# Shaping a nanobody against epoxyqueuosine reductase QueH

The target is bacterial epoxyqueuosine reductase QueH: MSRLLLHLCCGPCATYPVPHLRGLGYDVTGLWFNPNVQPEAEHAQRQASARRYAELAGLPLIVLPYETERFLAATAGHEERPERCRRCYRLRLEETARVARREGFDIFSTTLLISPYQDLLALRDIGQEAAERHGVQYYGHSMRRGYSQRGPLARQYGLYLQQYCGCAHSRAEREAQLLQSHNPRPAQRAAETLCEQSFPSREASRPDSMGDEGRRR

The starting nanobody, numbered sequentially along its chain, is: QVQLQESGGGLVQAGGSLRLSCAASGRTFSDYNMGWFRKAPGKEREFVAAIEYDGRITYYADSVKGRFAFSRDNAKNTVYLQMNSLKPEDTAVYYCVATYLVFGPGGWNPRNGYWGQGTQVTVSS

Predicted structure:
């Protein structure tokens, strides 16, 4: 059974990918490494949620130190989307590949692939580059078909649902959005719009089909 | 790579105490979570205690809670298991293990961990 190291961006984002990858025959271990999440108290809350999910799912989990200074260094001078987010992806995927090689995993992936709002092409390319550099394989296929299950499963399991992507810049963007609203809405859905391109996956650029972006059959 | 050497085992009367030590050789001891497992004759190897790399979180098997205390000294690359109020059923070979995996309440399987050679603890009635 191939051993897969799965980077967890949060607890809720793991609720579909873990059973999906196990269903494909992988022996899955989670990895917590999210230096992008600011402030430290928010990082601690998200880590606790991921640990809770790992316990419920019988998921072995590796937890690395927070090391937010690595995120600050990686994004210094590049604080705007999309470059900020690409550097964030690279930091986390490179570390995941490195740990995967060191600990004898065959392949790695990330729960970031569940989101219709993340740059899936960048995640594919950056993950593949990291895989080649470290001599491991990368599962880079979209898992966005499971995104609609994320919220309900998180509530079922009592997992923390974050209000912004993770970094201080994304927090500021969310706060600015709330201040500009004449009819304030609950903030729950805004947190699911993370470090994404301006292109949502729905109908903006694809008139023919909604399915199978990045997934192979 | 890390190599682990347990010490501090021996023979003790029921109700007595022992302190196990596990010394590590290697440059990155402070990166590892550490655990103790034990193997008694005719039984499966079982989880005893774990401590996370930074010492902030410890876990104990129900059978040893309140009697055993696990601590670490990263400056000396050593962990300690203080075993008090020992019972004959604590008789086993005790193994130290190092791993990057964290524990949950159900314990963990450190299959890819680095194991010591073990130290015998014998508790007589």
């Amino acid at each position: 059974m191939s051993r897969l190291l799965l980077h967890l961006c949060c607890g809720p984002c793991a609720t579909y990918p873990v059973p999906h990858l196990r269903g494909l025959g992988y022996d899955v271990t989670g990895l917590w490494f999210n230096p992008n999440v600011q402030p430290e108290a928010e990082h601690a809350q998200r880590q606790a949620s991921a640990r809770r999910y790992a316990e419920l799912a019988g998921l072995p989990l590796i937890v690395l130190p927070y090391e937010t200074e690595r995120f600050l260094a990686a994004t210094a001078g590049h604080e705007e989307r999309p470059e900020r987010c690409r550097r964030c992806y690279r930091l986390r995927l490179e570390e995941t590949a490195r740990v995967a090689r060191r600990e004898g995993f065959d392949i790695f992936s990330t729960t970031l692939l569940i989101s219709p709002y993340q740059d899936l092409l960048a995640l594919r390319d950056i993950g593949q580059e990291a895989a080649e550099r470290h001599g491991v394989q990368y599962y880079g296929h979209s898992m966005r078909r499971g995104y609609s299950q994320r919220g309900p499963l998180a509530r079922q399991y009592g997992l923390y649902l974050q209000q912004y992507c993770g970094c201080a810049h994304s927090r500021a963007e969310r706060e600015a959005q709330l201040l500009q609203s004449h009819n304030p809405r609950p903030a729950q859905r805004a947190a699911e719009t993370l470090c994404e391109q301006s292109f949502p996956s729905r109908e903006a650029s694809r008139p023919d089909s909604m399915g199978d972006e990045g997934r192979r059959r | 790579q890390v190599q682990l050497q347990e010490s501090g085992g021996g023979l003790v009367q029921a109700g007595g105490s022992l302190r196990l030590s596990c010394a590590a050789s290697g440059r990155t001891f402070s990166d590892y979570n550490m655990g103790w497992f034990r193997k008694a004759p005719g039984k499966e190897r079982e989880f005893v205690a774990a401590i996370e790399y930074d010492g902030r979180i410890t876990y104990y098997a129900d059978s040893v809670k309140g009697r055993f205390a696990f601590s670490r000294d990263n400056a000396k690359n050593t962990v300690y298991l203080q075993m008090n109020s020992l019972k004959p059923e604590d008789t086993a070979v005790y193994y130290c293990v190092a791993t990057y995996l964290v524990f949950g309440p159900g314990g963990w399987n450190p299959r890819n961990g680095y194991w010591g050679q073990g130290t015998q603890v014998t508790v007589s009635s």

Every outcome here is computed from the interface of a predicted structure, and nothing is measured.

## CDR2 and CDR3 around the target's strand

What does E52W do in the binder's CDR2? The mutant scores below the parent sequence, which is kept. Binder E52 forms a salt bridge with R51 on a target helix, whereas the mutant cannot be placed reliably. Tryptophan removes the charge and adds bulk, and either could be responsible.

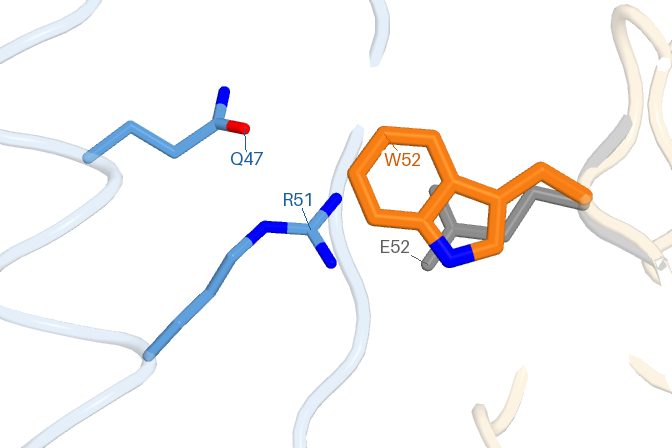
E52W is overlaid on the parent's pose, with the old side chain gray, the new one orange, and target Q47 and R51 blue. These views use one predicted model apiece and draw its polar contacts as dashes; a bond that most other predictions lack is treated as absent in the text.

How does V102D fare in CDR3? It is computed to be unfavorable. Binder V102 makes a backbone-to-backbone hydrogen bond with target L61 and rests against target L61 and V63. With aspartate the binding geometry becomes uncertain, plausibly because burying a charge against this nonpolar strand is costly.

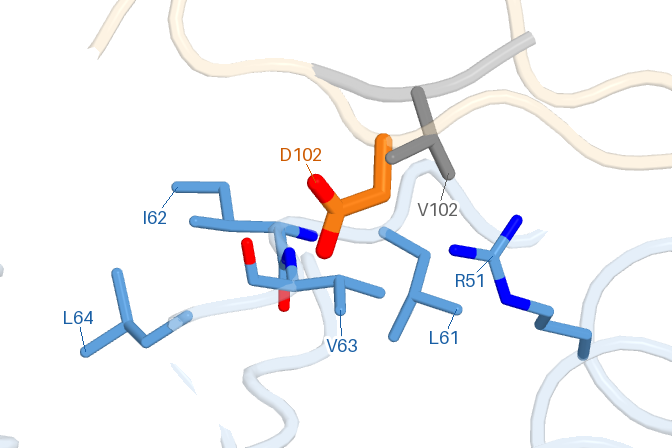
V102D is overlaid on the parent's pose beside target R51 and L61 through L64.

What about L101W, one position earlier? It underperforms in silico. Binder L101 lies against target P60 and I62, and no dependable complex emerges with tryptophan. The rigid indole may be too large for this spot.

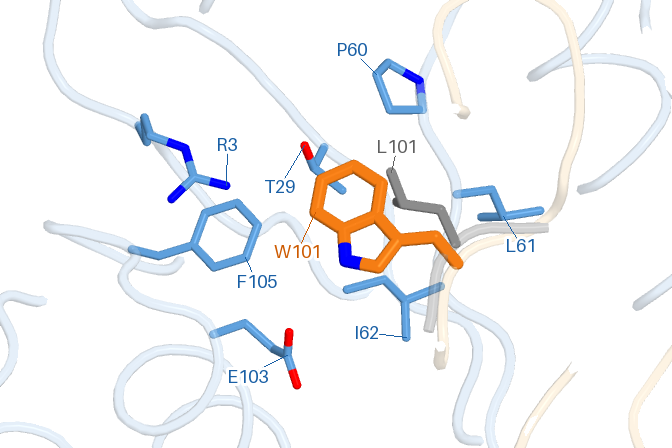
L101W is shown with target residues including P60, L61, I62 and E103.

What happens when E52Q swaps an acid for an amide? The mutant scores below the parent sequence, and its placement is unresolved. Glutamine has nearly the shape of glutamate but cannot form a salt bridge with target R51, which suggests that the charge itself matters.

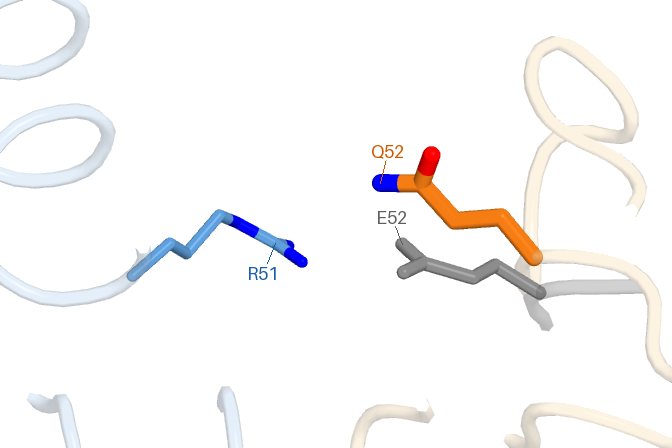
E52Q appears beside target R51.

How does the neighboring mutation Y53M compare? It is computed to be unfavorable. Binder Y53 sits against P65 in a target loop, while the methionine mutant has no trustworthy pose. Aromatic rings often pair well with proline, and a flexible chain may offer a poorer surface.

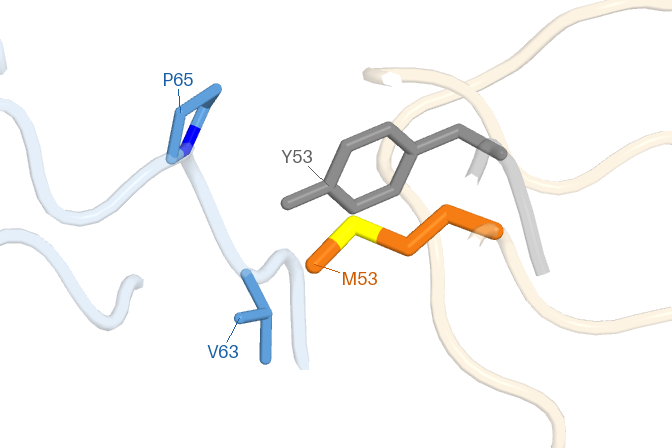
Y53M is drawn with target V63 and P65.

What follows from V102T? It underperforms in silico, and the contacts with target L61 and V63 can no longer be modelled with confidence. Threonine keeps valine's branched shape but replaces a methyl with a hydroxyl, so even modest polarity seems unwelcome here.

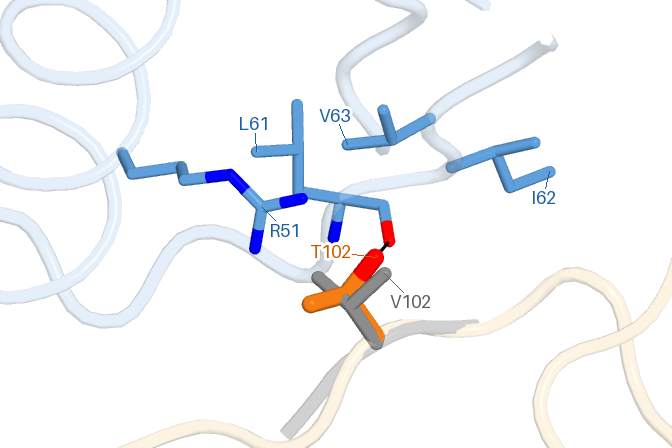
V102T is shown near target R51, L61, I62 and V63.

What is the effect of I57G in CDR2? The mutant scores below the parent sequence. Binder I57 only grazes target R51, so that contact hardly explains the result or the mutant's uncertain placement. Glycine may make the loop too flexible.

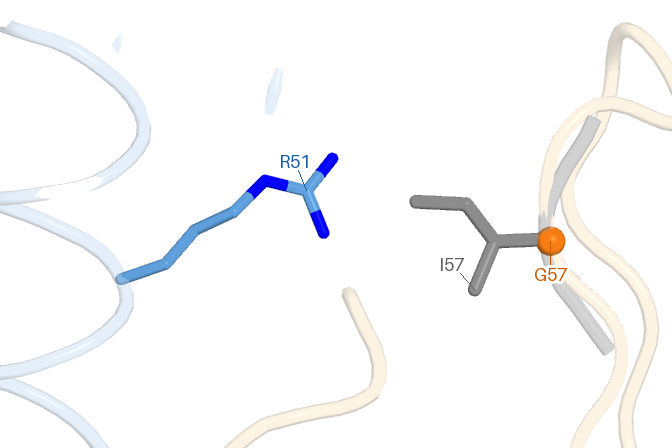
I57G is overlaid on the parent's pose near target R51.

And an aromatic ring against the strand, through V102Y? This is computed to be unfavorable, so the starting design remains the parent sequence. Valine's fit against target L61 and V63 gives way to an ill-defined complex, perhaps because tyrosine needs more room than the backbone hydrogen bond allows.

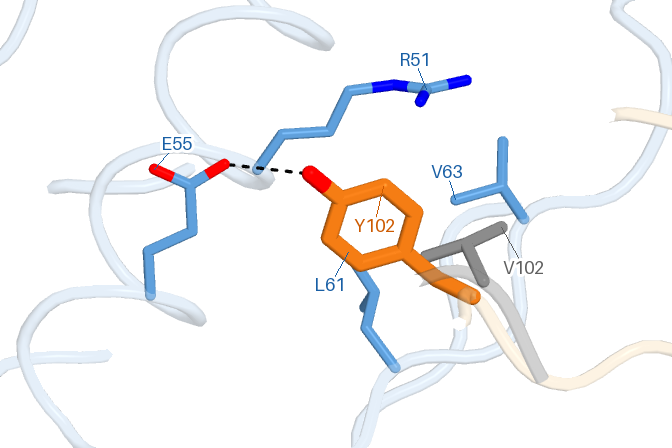
V102Y appears with target R51, E55, L61 and V63.

## Positions facing the target's helices

What does Y100L do in CDR3? The mutant outperforms the starting design in silico and becomes the parent sequence. Binder Y100 touches target I62 and the helical residues R102 and E103, while leucine keeps only I62 and E103. A smaller aliphatic group may settle more easily here, although the contacts alone do not explain the gain.

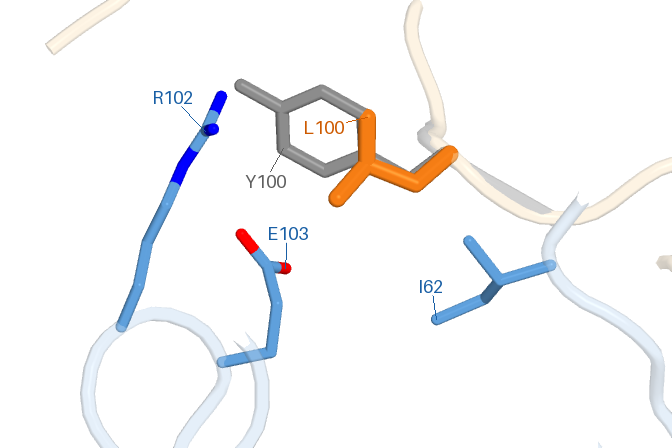
Y100L is drawn with target I62, R102 and E103.

How does E52A fare on this background? It scores far below the parent sequence and is dropped. Alanine has neither the reach nor the charge to pair with target R51, and no reliable pose is found. Large, similar-sized and small replacements all lose, pointing to the missing salt bridge as their shared problem.

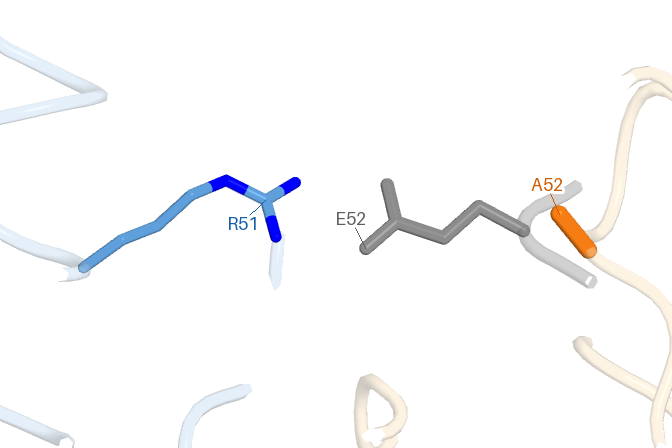
E52A is shown beside target R51.

What happens when G104L adds a side chain to CDR3? It is computed to be favorable and joins Y100L in the parent sequence. Binder G104 has no consistent contact with the target, whereas leucine reaches target A54. Alanine's small side chain probably leaves a nonpolar patch on the helix that leucine can cover.

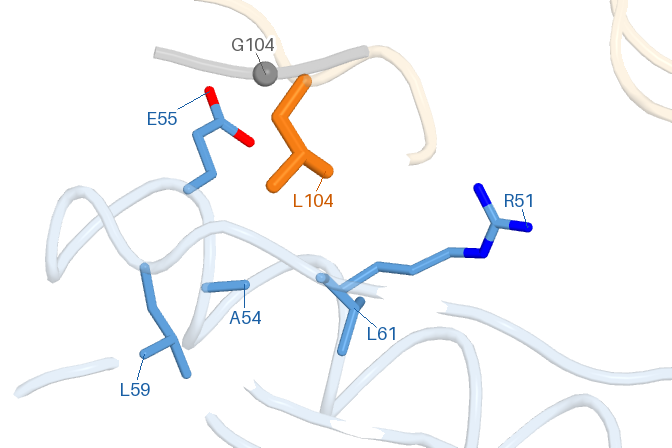
G104L appears among target R51, A54, E55, L59 and L61.

## Contacts across the three CDRs

Where does Y53I stand? It scores about level with the parent sequence, so tyrosine stays. Isoleucine lies against target P65 just as tyrosine does. An aromatic ring therefore seems dispensable, and a branched chain may hold its shape better than methionine, though Y53M comes from a different parent.

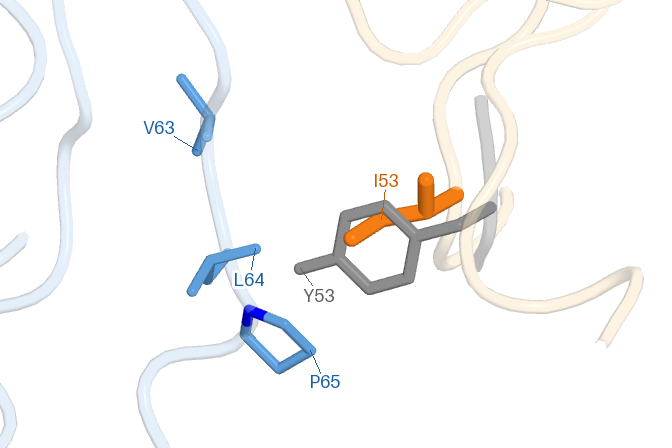
Y53I is drawn with target V63, L64 and P65.

What does R27S change in CDR1? It is computed to be roughly neutral and is not carried forward. Binder R27 touches target R102, bringing two positive charges close, while serine makes no lasting contact. Relief from repulsion may offset the lost packing.

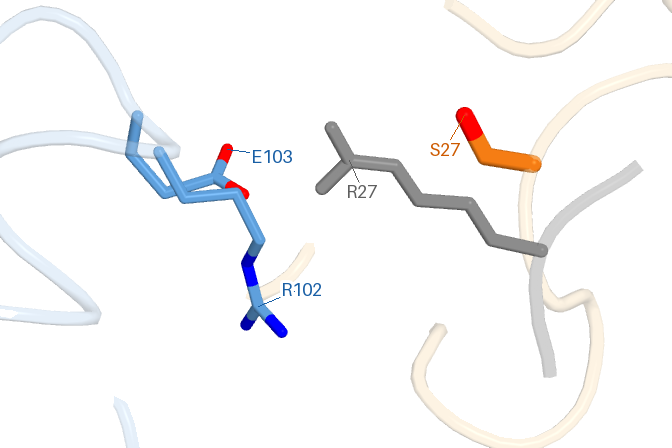
R27S is shown with target R102 and E103.

How about I57S in CDR2? It performs much like the parent sequence in silico, and isoleucine is retained. The glancing contact with target R51 disappears at little apparent cost. This fits the idea that I57G suffers from backbone flexibility, although the two mutants have different parents.

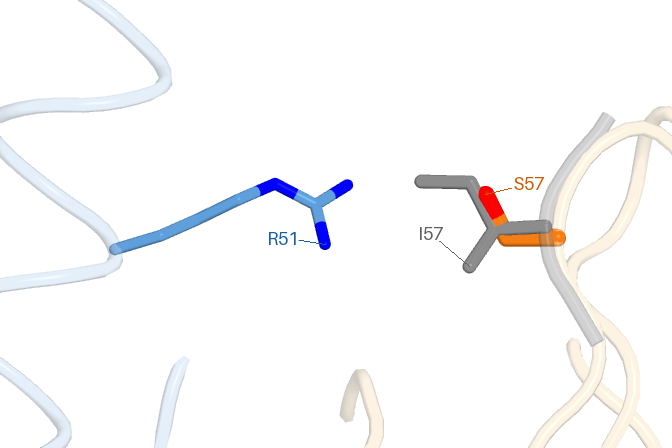
I57S appears near target R51.

What comes of V102W in CDR3? The mutant scores far below the parent sequence and is set aside. Valine pairs with the backbone of target L61 and nestles against L61 and V63, but tryptophan yields no credible arrangement. As with tyrosine, bulk probably holds the backbones apart.

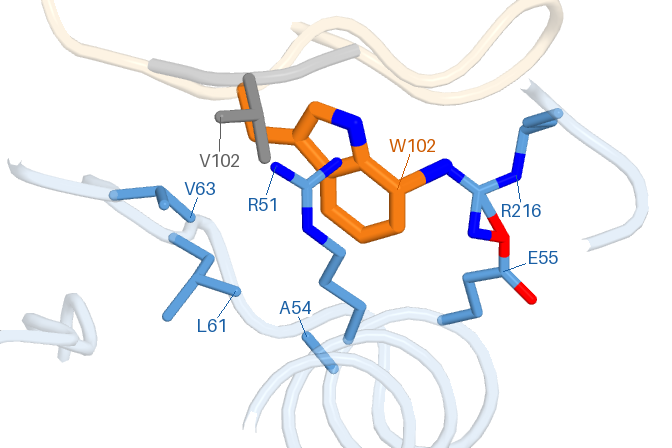
V102W is drawn with target residues including R51, A54, E55, L61 and V63.

What happens when Y53F removes a hydroxyl from CDR2? The mutant scores above the parent sequence and replaces it. Both rings rest on target P65, so no new contact accounts for the gain. Phenylalanine may preserve the packing while sparing the cost of partly burying a polar group.

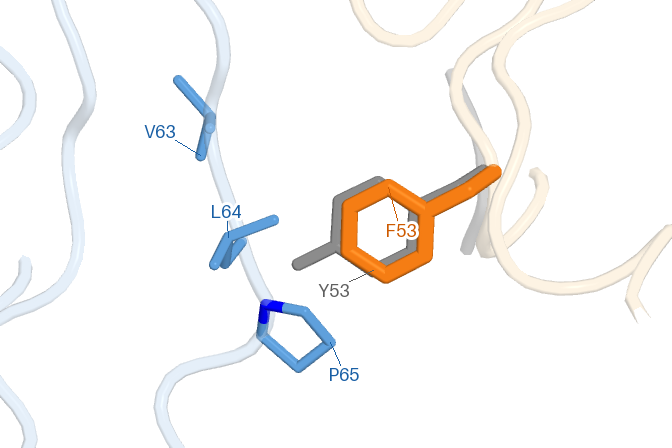
Y53F is shown beside target V63, L64 and P65.

## The whole interface

The best design overall is Y53F/Y100L/G104L: QVQLQESGGGLVQAGGSLRLSCAASGRTFSDYNMGWFRKAPGKEREFVAAIEFDGRITYYADSVKGRFAFSRDNAKNTVYLQMNSLKPEDTAVYYCVATLLVFLPGGWNPRNGYWGQGTQVTVSS

It scores far above the starting nanobody, and its interface is predicted with confidence. The model also shows a salt bridge from binder D31 to target R102, and binder P105 against target E55. No mutant tests either of these binder positions.

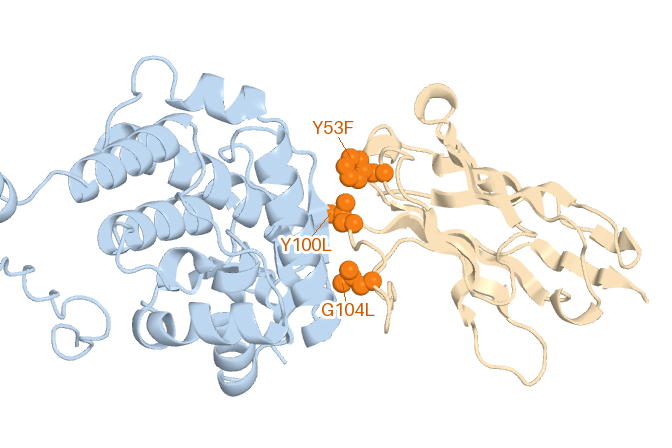
The final complex has the target in pale blue, the binder in pale orange, and the Y53F/Y100L/G104L side chains as orange spheres.

Against QueH, the predictions favor a nonpolar CDR3 laid along the target's L61 to V63 strand. Binder position 102 is best served by a compact hydrophobic residue such as valine, with its backbone bonded to target L61. Leucine suits three nearby binder positions: 100 against target I62 and E103, 101 against target P60 and the adjoining strand, and 104 against target A54.

In CDR2, they favor glutamate at 52 to pair with target R51, and a firm nonpolar side chain at 53 to meet target P65, with phenylalanine the best of those tried. Binder positions 27 and 57 tolerate serine. The predictions argue against removing the charge at 52, placing polar or bulky residues at 102, and using tryptophan at 101, methionine at 53 or glycine at 57.